Designing a minibinder for a glutaredoxin domain-containing protein

The target is a glutaredoxin domain-containing protein with this sequence: MNAVIYSNGSQECERMASLLKSLGGEFHEYKLDQHFTKQQFQMEFGGDAHYPQCAIGNKHIGDLKETLKYLSDRGMLL

The starting design is a 69-residue minibinder: QSERMKRFVMRIVKIMVNLDKPAGIKAIKEVKREIKRLEDKGNLSPDEREYLRILKKLLRILLALLLPQ

Folding the sequences together gives this model.
């Protein structure tokens, strides 16, 4: 699994990173104001999007809750 | 027996996906108790061995999601 996390450093962002690490996958973390701007984030994910956001491969998955649902639907949490 | 184990696992997954911290802390305790029950029982069937494996994975994920990093 090749995952990317778009992070603002919040605890929820840390939880997503911990989740992906616990599943044994490779992931990269891009940080607000180091690797992207708020405007770039909003252009990519929408003006009302919140942190974190996860993409797997070239597919945007969503925030922590949406990522958990995606993984659950694919049996990856078992 | 197999259906009870499946229902327990699915309930834990639902708590996990909803990110409900009070329910999640409770779930950690329940999963730990079930792991101990199986380990104390011994002589596990193939279904029970798979169940134990799943419980240990669920515990690892719950801890990652709900406890301080």
């Amino acid at each position: 699994m090749n995952a990317v996390i778009y992070s603002n450093g919040s605890q929820e962002c840390e939880r997503m990173a911990s989740l992906l690490k616990s599943l044994g996958g490779e992931f990269h973390e891009y940080k607000l104001d180091q690797h992207f701007t708020k405007q770039q984030f909003q252009m990519e994910f929408g003006g009302d999007a919140h942190y974190p956001q996860c993409a797997i491969g070239n597919k945007h998955i969503g925030d922590l809750k949406e990522t958990l649902k995606y993984l659950s639907d694919r049996g990856m949490l078992l | 027996q197999s259906e009870r184990m499946k229902r327990f696992v699915m309930r834990i997954v639902k708590i996990m996906v909803n990110l409900d911290k009070p329910a999640g802390i409770k779930a950690i305790k329940e999963v730990k108790r079930e792991i101990k029950r199986l380990e104390d029982k011994g002589n596990l069937s193939p279904d029970e061995r798979e169940y134990l494996r799943i419980l240990k994975k669920l515990l690892r994920i719950l801890l990652a999601l709900l406890l301080p990093q």

All structures and binding outcomes described here are computational predictions, not measurements.

Round 1 tries L19A, in the loop after the binder's first helix, and the substitution is predicted to weaken binding greatly. The leucine rests against the target's L64, K65 and L68, whereas alanine makes no lasting contact. Farther away, the binder's K57 loses contacts with the target's M76 and L77, while its L58 picks up the target's L78. Alanine is probably too short to cover the nonpolar patch around the target's two leucines. The starting design remains the current lead.

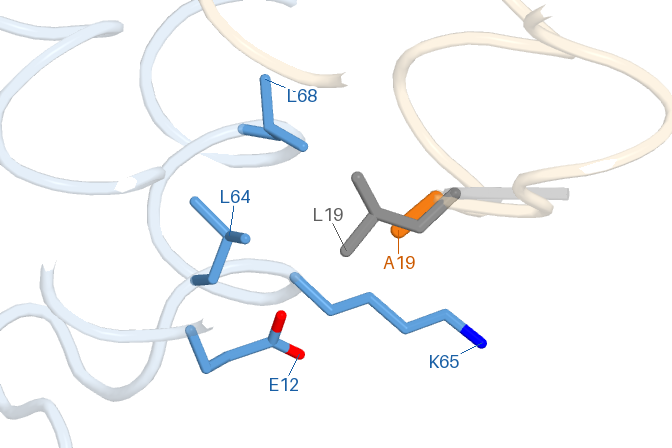
L19A, with the old side chain in gray, the new one in orange, and the target's E12, L64, K65 and L68 in blue. Each close-up shows one of several predicted models, with close polar atoms joined by dashes; the text counts only contacts that most of the models share.

Round 2 puts a larger residue in the same place with L19F, which ranks far worse than the current lead. Of the leucine's three target partners, phenylalanine keeps only L64, and the binder's V17 also loses touch with the target's L68. Since a smaller and a larger nonpolar residue both do badly, shape seems to matter here as well as greasiness. The leucine stays.

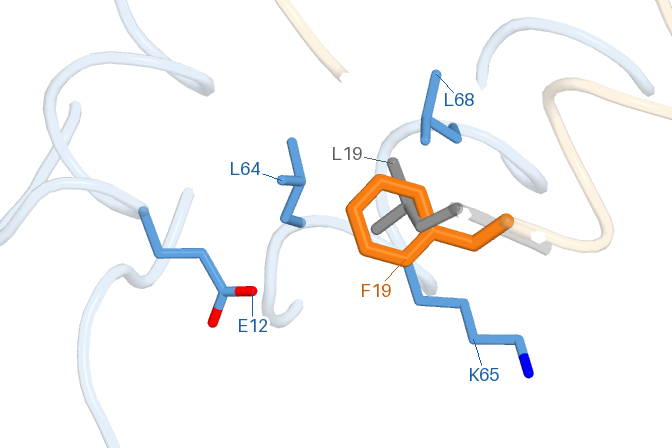
L19F beside the target's E12, L64, K65 and L68.

In round 3, A64S in the binder's third helix is expected to reduce affinity. Alanine sits against the target's S18, while serine only grazes S18 and R15. The binder's V17 and K57 lose some contacts too. A hydroxyl group is costly to take out of water unless it finds a hydrogen bond partner, and the lack of one on the target may explain the result. The substitution is dropped.

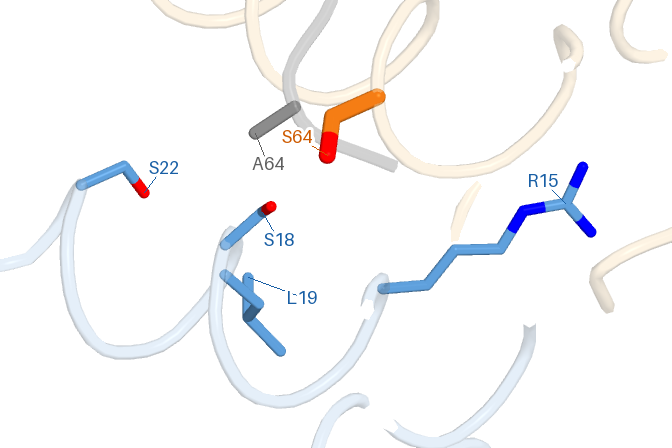
A64S with the target's R15, S18, L19 and S22.

Round 4 tests V17T in the first helix, and it ranks about the same as the current lead. Valine touches the target's L68 and K69, and threonine keeps the contact with L68. The two side chains share a branched shape and are close in size, which may be why the added polarity is tolerated. The current lead is unchanged.

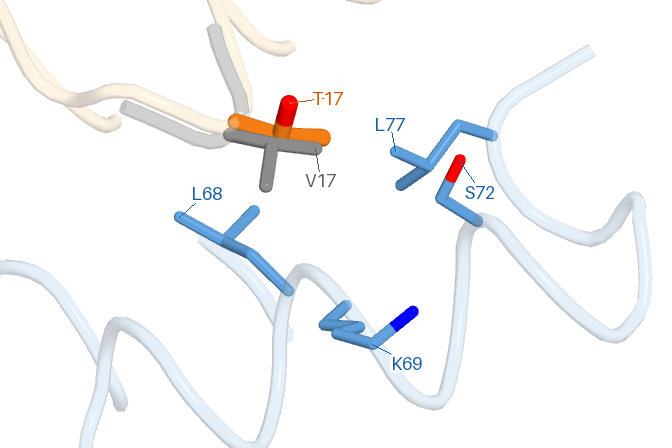
V17T near the target's L68, K69, S72 and L77.

Round 5 makes the substitution L67G, in the loop after the third helix, and is predicted to strengthen binding. Neither residue has a steady contact with the target in this comparison. Elsewhere, the binder's V17 lets go of the target's K69, and its Q69 loses a hydrogen bond to the target's S18, so the contacts do not explain the gain. Glycine can adopt backbone angles that other residues cannot, and perhaps that helps the tail settle. The L67G design becomes the current lead.

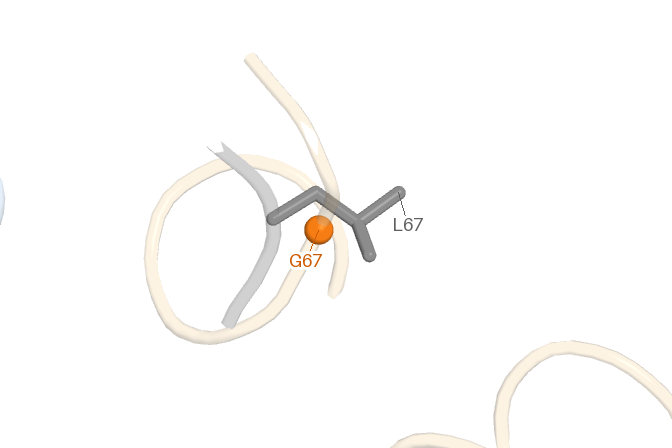
L67G, with no target residue close enough to be drawn.

Round 6 combines A27V in the second helix with L58A in the third, leaving predicted binding about where it was. Position 27 has no regular contact with the target in either form. At position 58, leucine brushes the target's L77 and L78, while alanine settles against L78. The binder's V13 and M16 gain contacts with this end of the target, but its K57 loses hydrogen bonds to the backbone of the target's M76 and L78. Gains and losses may cancel, and neither substitution is kept.

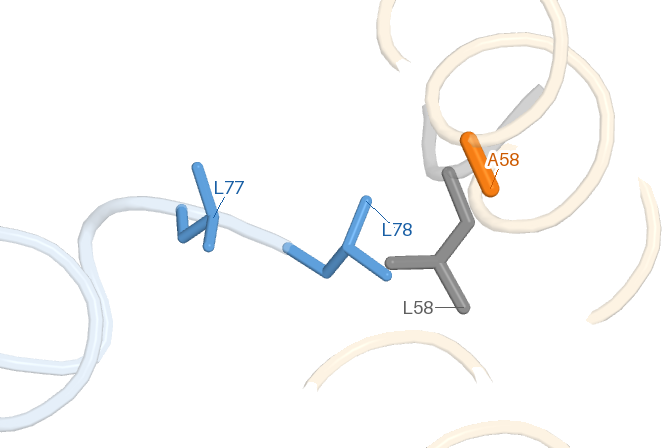
L58A next to the target's L77 and L78.

Round 7 pairs K21A in the second helix with L58Q in the third, and together they are expected to enhance affinity. The binder's K21 lies near the target's R15, and alanine removes that meeting of two positive charges. Glutamine at 58 replaces a glancing contact with a hydrogen bond to the backbone of the target's L77. The first helix also engages more, with V9 and M10 meeting the target's L78 and V13 meeting its L77. Less repulsion and the new hydrogen bond are both plausible causes, but their effects cannot be separated. Both substitutions join L67G in the current lead.

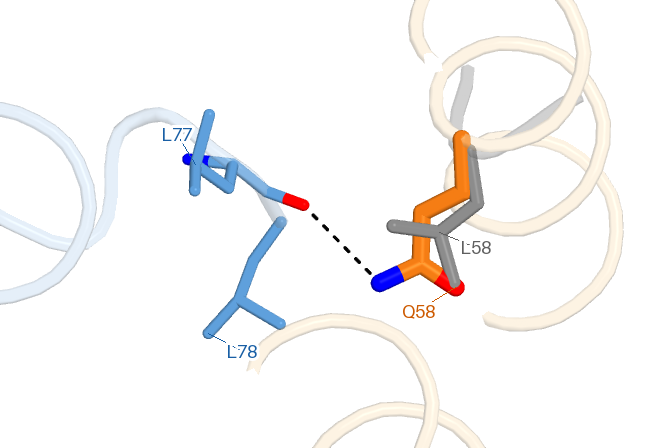
L58Q next to the target's L77 and L78.

Round 8 returns to the binder's first loop with L19I, which ranks level with the current lead. Isoleucine lies against the target's L64, K65 and L68, just as leucine does. Set beside alanine and phenylalanine, this suggests that the patch suits a branched aliphatic side chain of about leucine's volume. Leucine is retained.

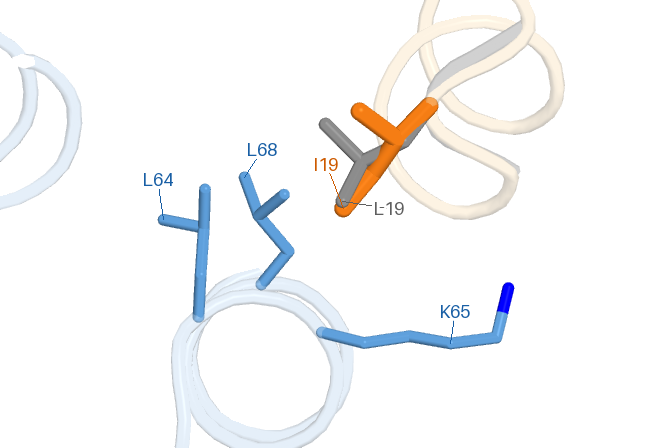
L19I with the target's L64, K65 and L68.

In round 9, L65K in the third helix is far inferior by the score. The leucine nestles against the target's L19 and L68, and its backbone forms a hydrogen bond with the target's R15. With lysine, the binder cannot be placed on the target with any confidence, so there are no new contacts to read. A likely cause is the cost of burying a charge among leucines. The current lead keeps L65.

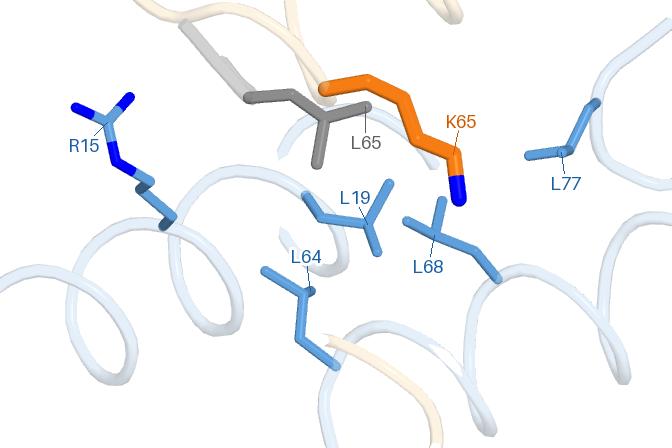
L65K laid onto the earlier design's pose, with the target's R15, L19, L64, L68 and L77.

Round 10 tries M10L in the first helix, with little change in expected affinity. Methionine leans on the target's L78, and leucine only just reaches it. Loosening this contact appears to cost little, and the substitution is not carried forward.

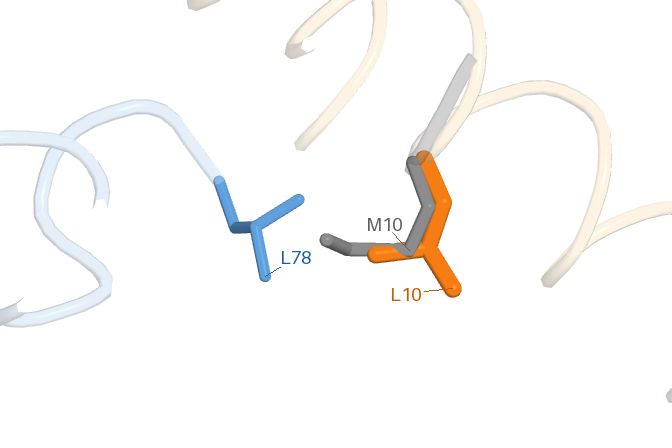
M10L and the target's L78.

Round 11 introduces L66F at the end of the third helix, and it ranks better. Both leucine and phenylalanine merely skim the target's R15, but the backbone of the binder's A64 gains a hydrogen bond to that arginine. The benefit may therefore be indirect, with the ring changing how the end of the helix sits against the target. L66F is added to the current lead.

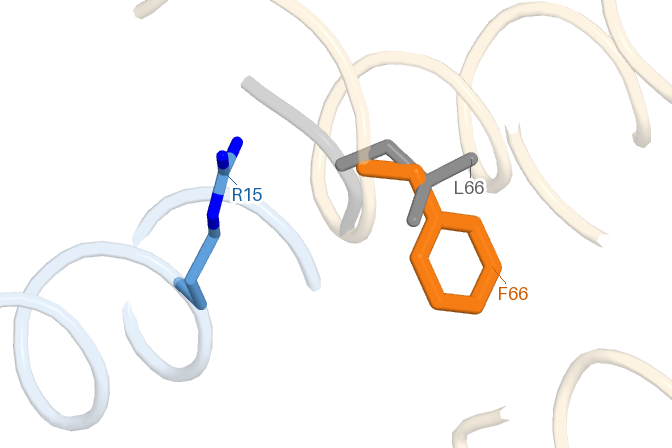
L66F and the target's R15.

In round 12, V13Y in the first helix is predicted to weaken binding sharply. Valine fits against the target's L77 and L78. Tyrosine keeps L77 and reaches the target's S72, where it makes a hydrogen bond, but gives up L78. The binder's M16 and I54 also lose their contacts with the target's L77 and L78 respectively, and its Q58 loses the hydrogen bond to L77. The bulky ring probably pries this cluster apart, at a price that the new hydrogen bond cannot repay. Valine stays.

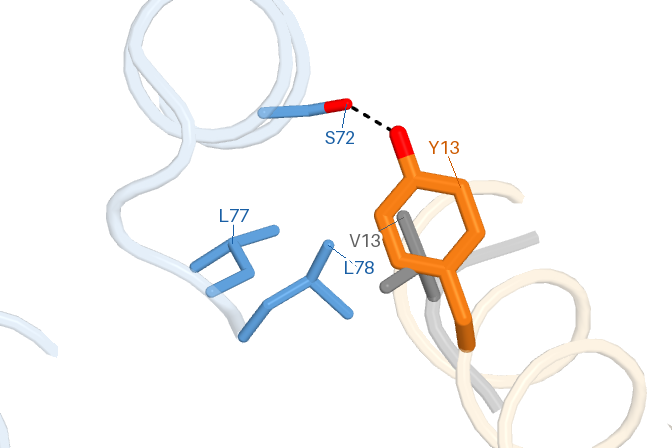
V13Y among the target's S72, L77 and L78.

Round 13 reverses a charge in the third helix with K57E, and the design ranks worse. Lysine donates hydrogen bonds to the backbone of the target's M76 and L78 and lies along L78. Glutamate does none of this and has only a faint contact with the target's S22. Those hydrogen bonds also disappear in round 6 without a net penalty, so the difference may be that nothing compensates here. Charge could matter too, since L78 ends the modelled target chain and a terminal carboxylate would repel glutamate. The lysine is kept.

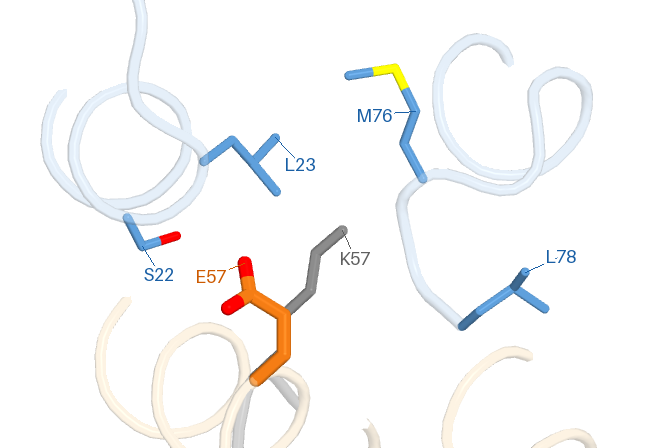
K57E with the target's S22, L23, M76 and L78.

Round 14 tests V17R in the first helix, and predicted binding is essentially unchanged. Arginine gives up valine's contact with the target's L68, keeps K69, and adds a contact with S72 and a salt bridge to D73. Exposed salt bridges often bring little net gain because water competes for both charges. Along with V17T, this points to a tolerant position. The current lead stands.

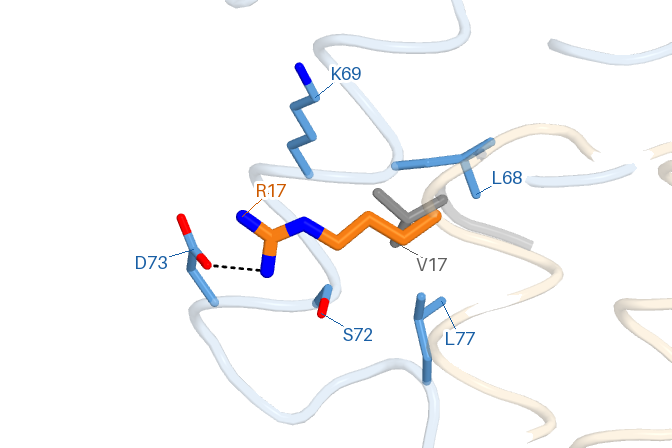
V17R near the target's L68, K69, S72, D73 and L77.

Round 15 combines V13A in the first helix with F66M in the third, a pair expected to reduce affinity. Alanine hardly reaches the target's L77 and L78, where valine sits snugly. Methionine, like phenylalanine, only brushes the target's R15, but the binder's A64 and G67 lose their backbone hydrogen bonds to it. A new backbone hydrogen bond appears between the binder's N18 and the target's K65. Either substitution, or both, could account for the decline, and neither is kept.

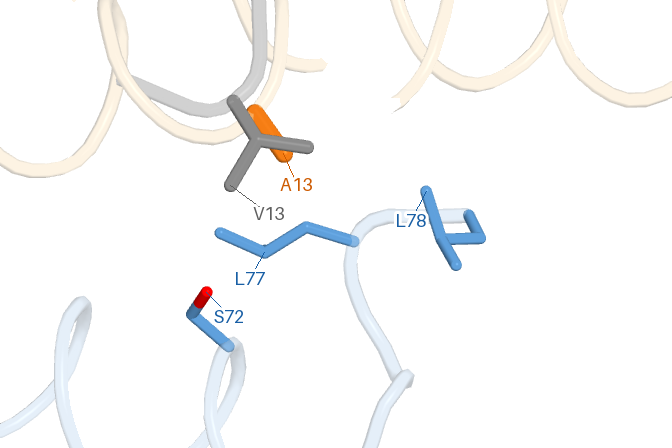
V13A with the target's S72, L77 and L78.

In round 16, V13I is neither superior nor inferior by the score. Isoleucine preserves valine's contacts with the target's L77 and L78. There seems to be room for one more carbon at this spot in the first helix, though not for a tyrosine ring. The current lead retains valine.

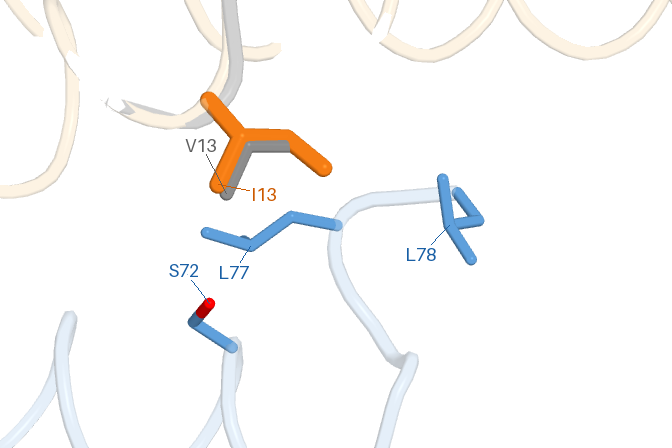
V13I with the target's S72, L77 and L78.

Round 17 makes K14D in the first helix and I25K in the second, and the result ranks about the same. Neither position has a persistent contact with the target before or after, which is probably why these changes of charge matter so little. Both are set aside.

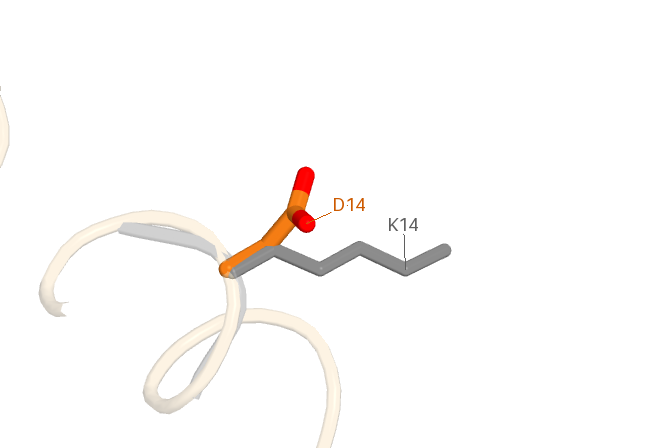
K14D, with no target residue near enough to be shown.

Round 18 tries M10I in the first helix, with no clear effect on expected affinity. Isoleucine loses methionine's contact with the target's L78. As with M10L, that contact looks dispensable, perhaps because several other binder residues also surround L78. Methionine stays.

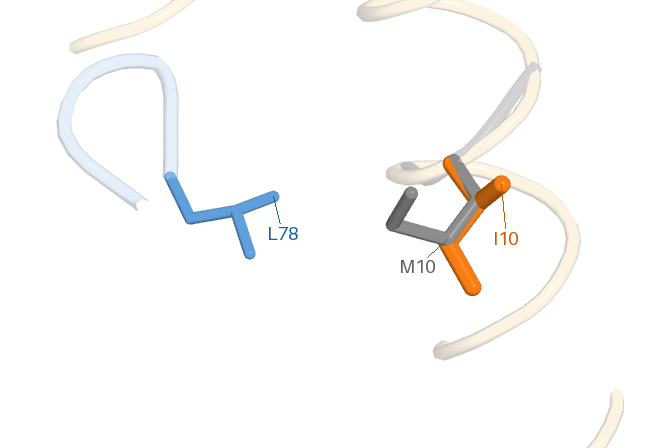
M10I and the target's L78.

The best design overall is the one from round 11, carrying K21A, L58Q, L66F and L67G. It ranks far better than the starting design, and its interface is predicted with confidence.

Its sequence is: QSERMKRFVMRIVKIMVNLDAPAGIKAIKEVKREIKRLEDKGNLSPDEREYLRILKKQLRILLALFGPQ

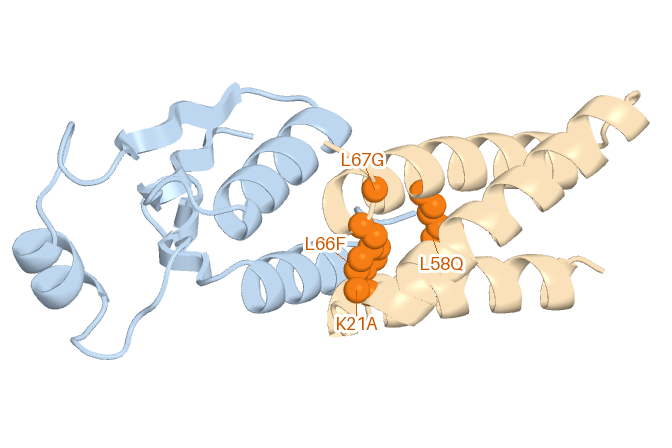
The whole final complex, with the target in pale blue, the binder in pale orange, and the side chains that differ from the start as orange spheres.

Against this target, the predictions favor a binder that covers two leucine-rich patches with aliphatic side chains of fitting size. The target's L64 and L68 are met by binder positions 19 and 65. Leucine or isoleucine suits 19, where alanine and phenylalanine are both heavily penalized, and leucine at 65 does far better than lysine. At the target's L77 and L78, binder position 13 does best with valine or isoleucine, surrounded by the binder's V9, M16, I54 and I61. Tyrosine at 13 is strongly disfavored, and alanine is suspect, though it is tested only alongside another substitution.

Around these patches, the predictions favor lysine over glutamate at binder position 57, facing the backbone at the target's chain end, and alanine over serine at 64, against the target's S18. They favor glutamine at 58 together with alanine at 21, a pair that adds a hydrogen bond and removes a positive charge near the target's R15. They also prefer phenylalanine at 66 and glycine at 67, possibly for helping the binder's backbone meet that same arginine. Binder positions 10 and 17 accept the alternatives tried, as do 14 and 25 when changed together. The main things to avoid are a poor size match at 13 or 19, a buried charge at 65 and an acidic side chain at 57.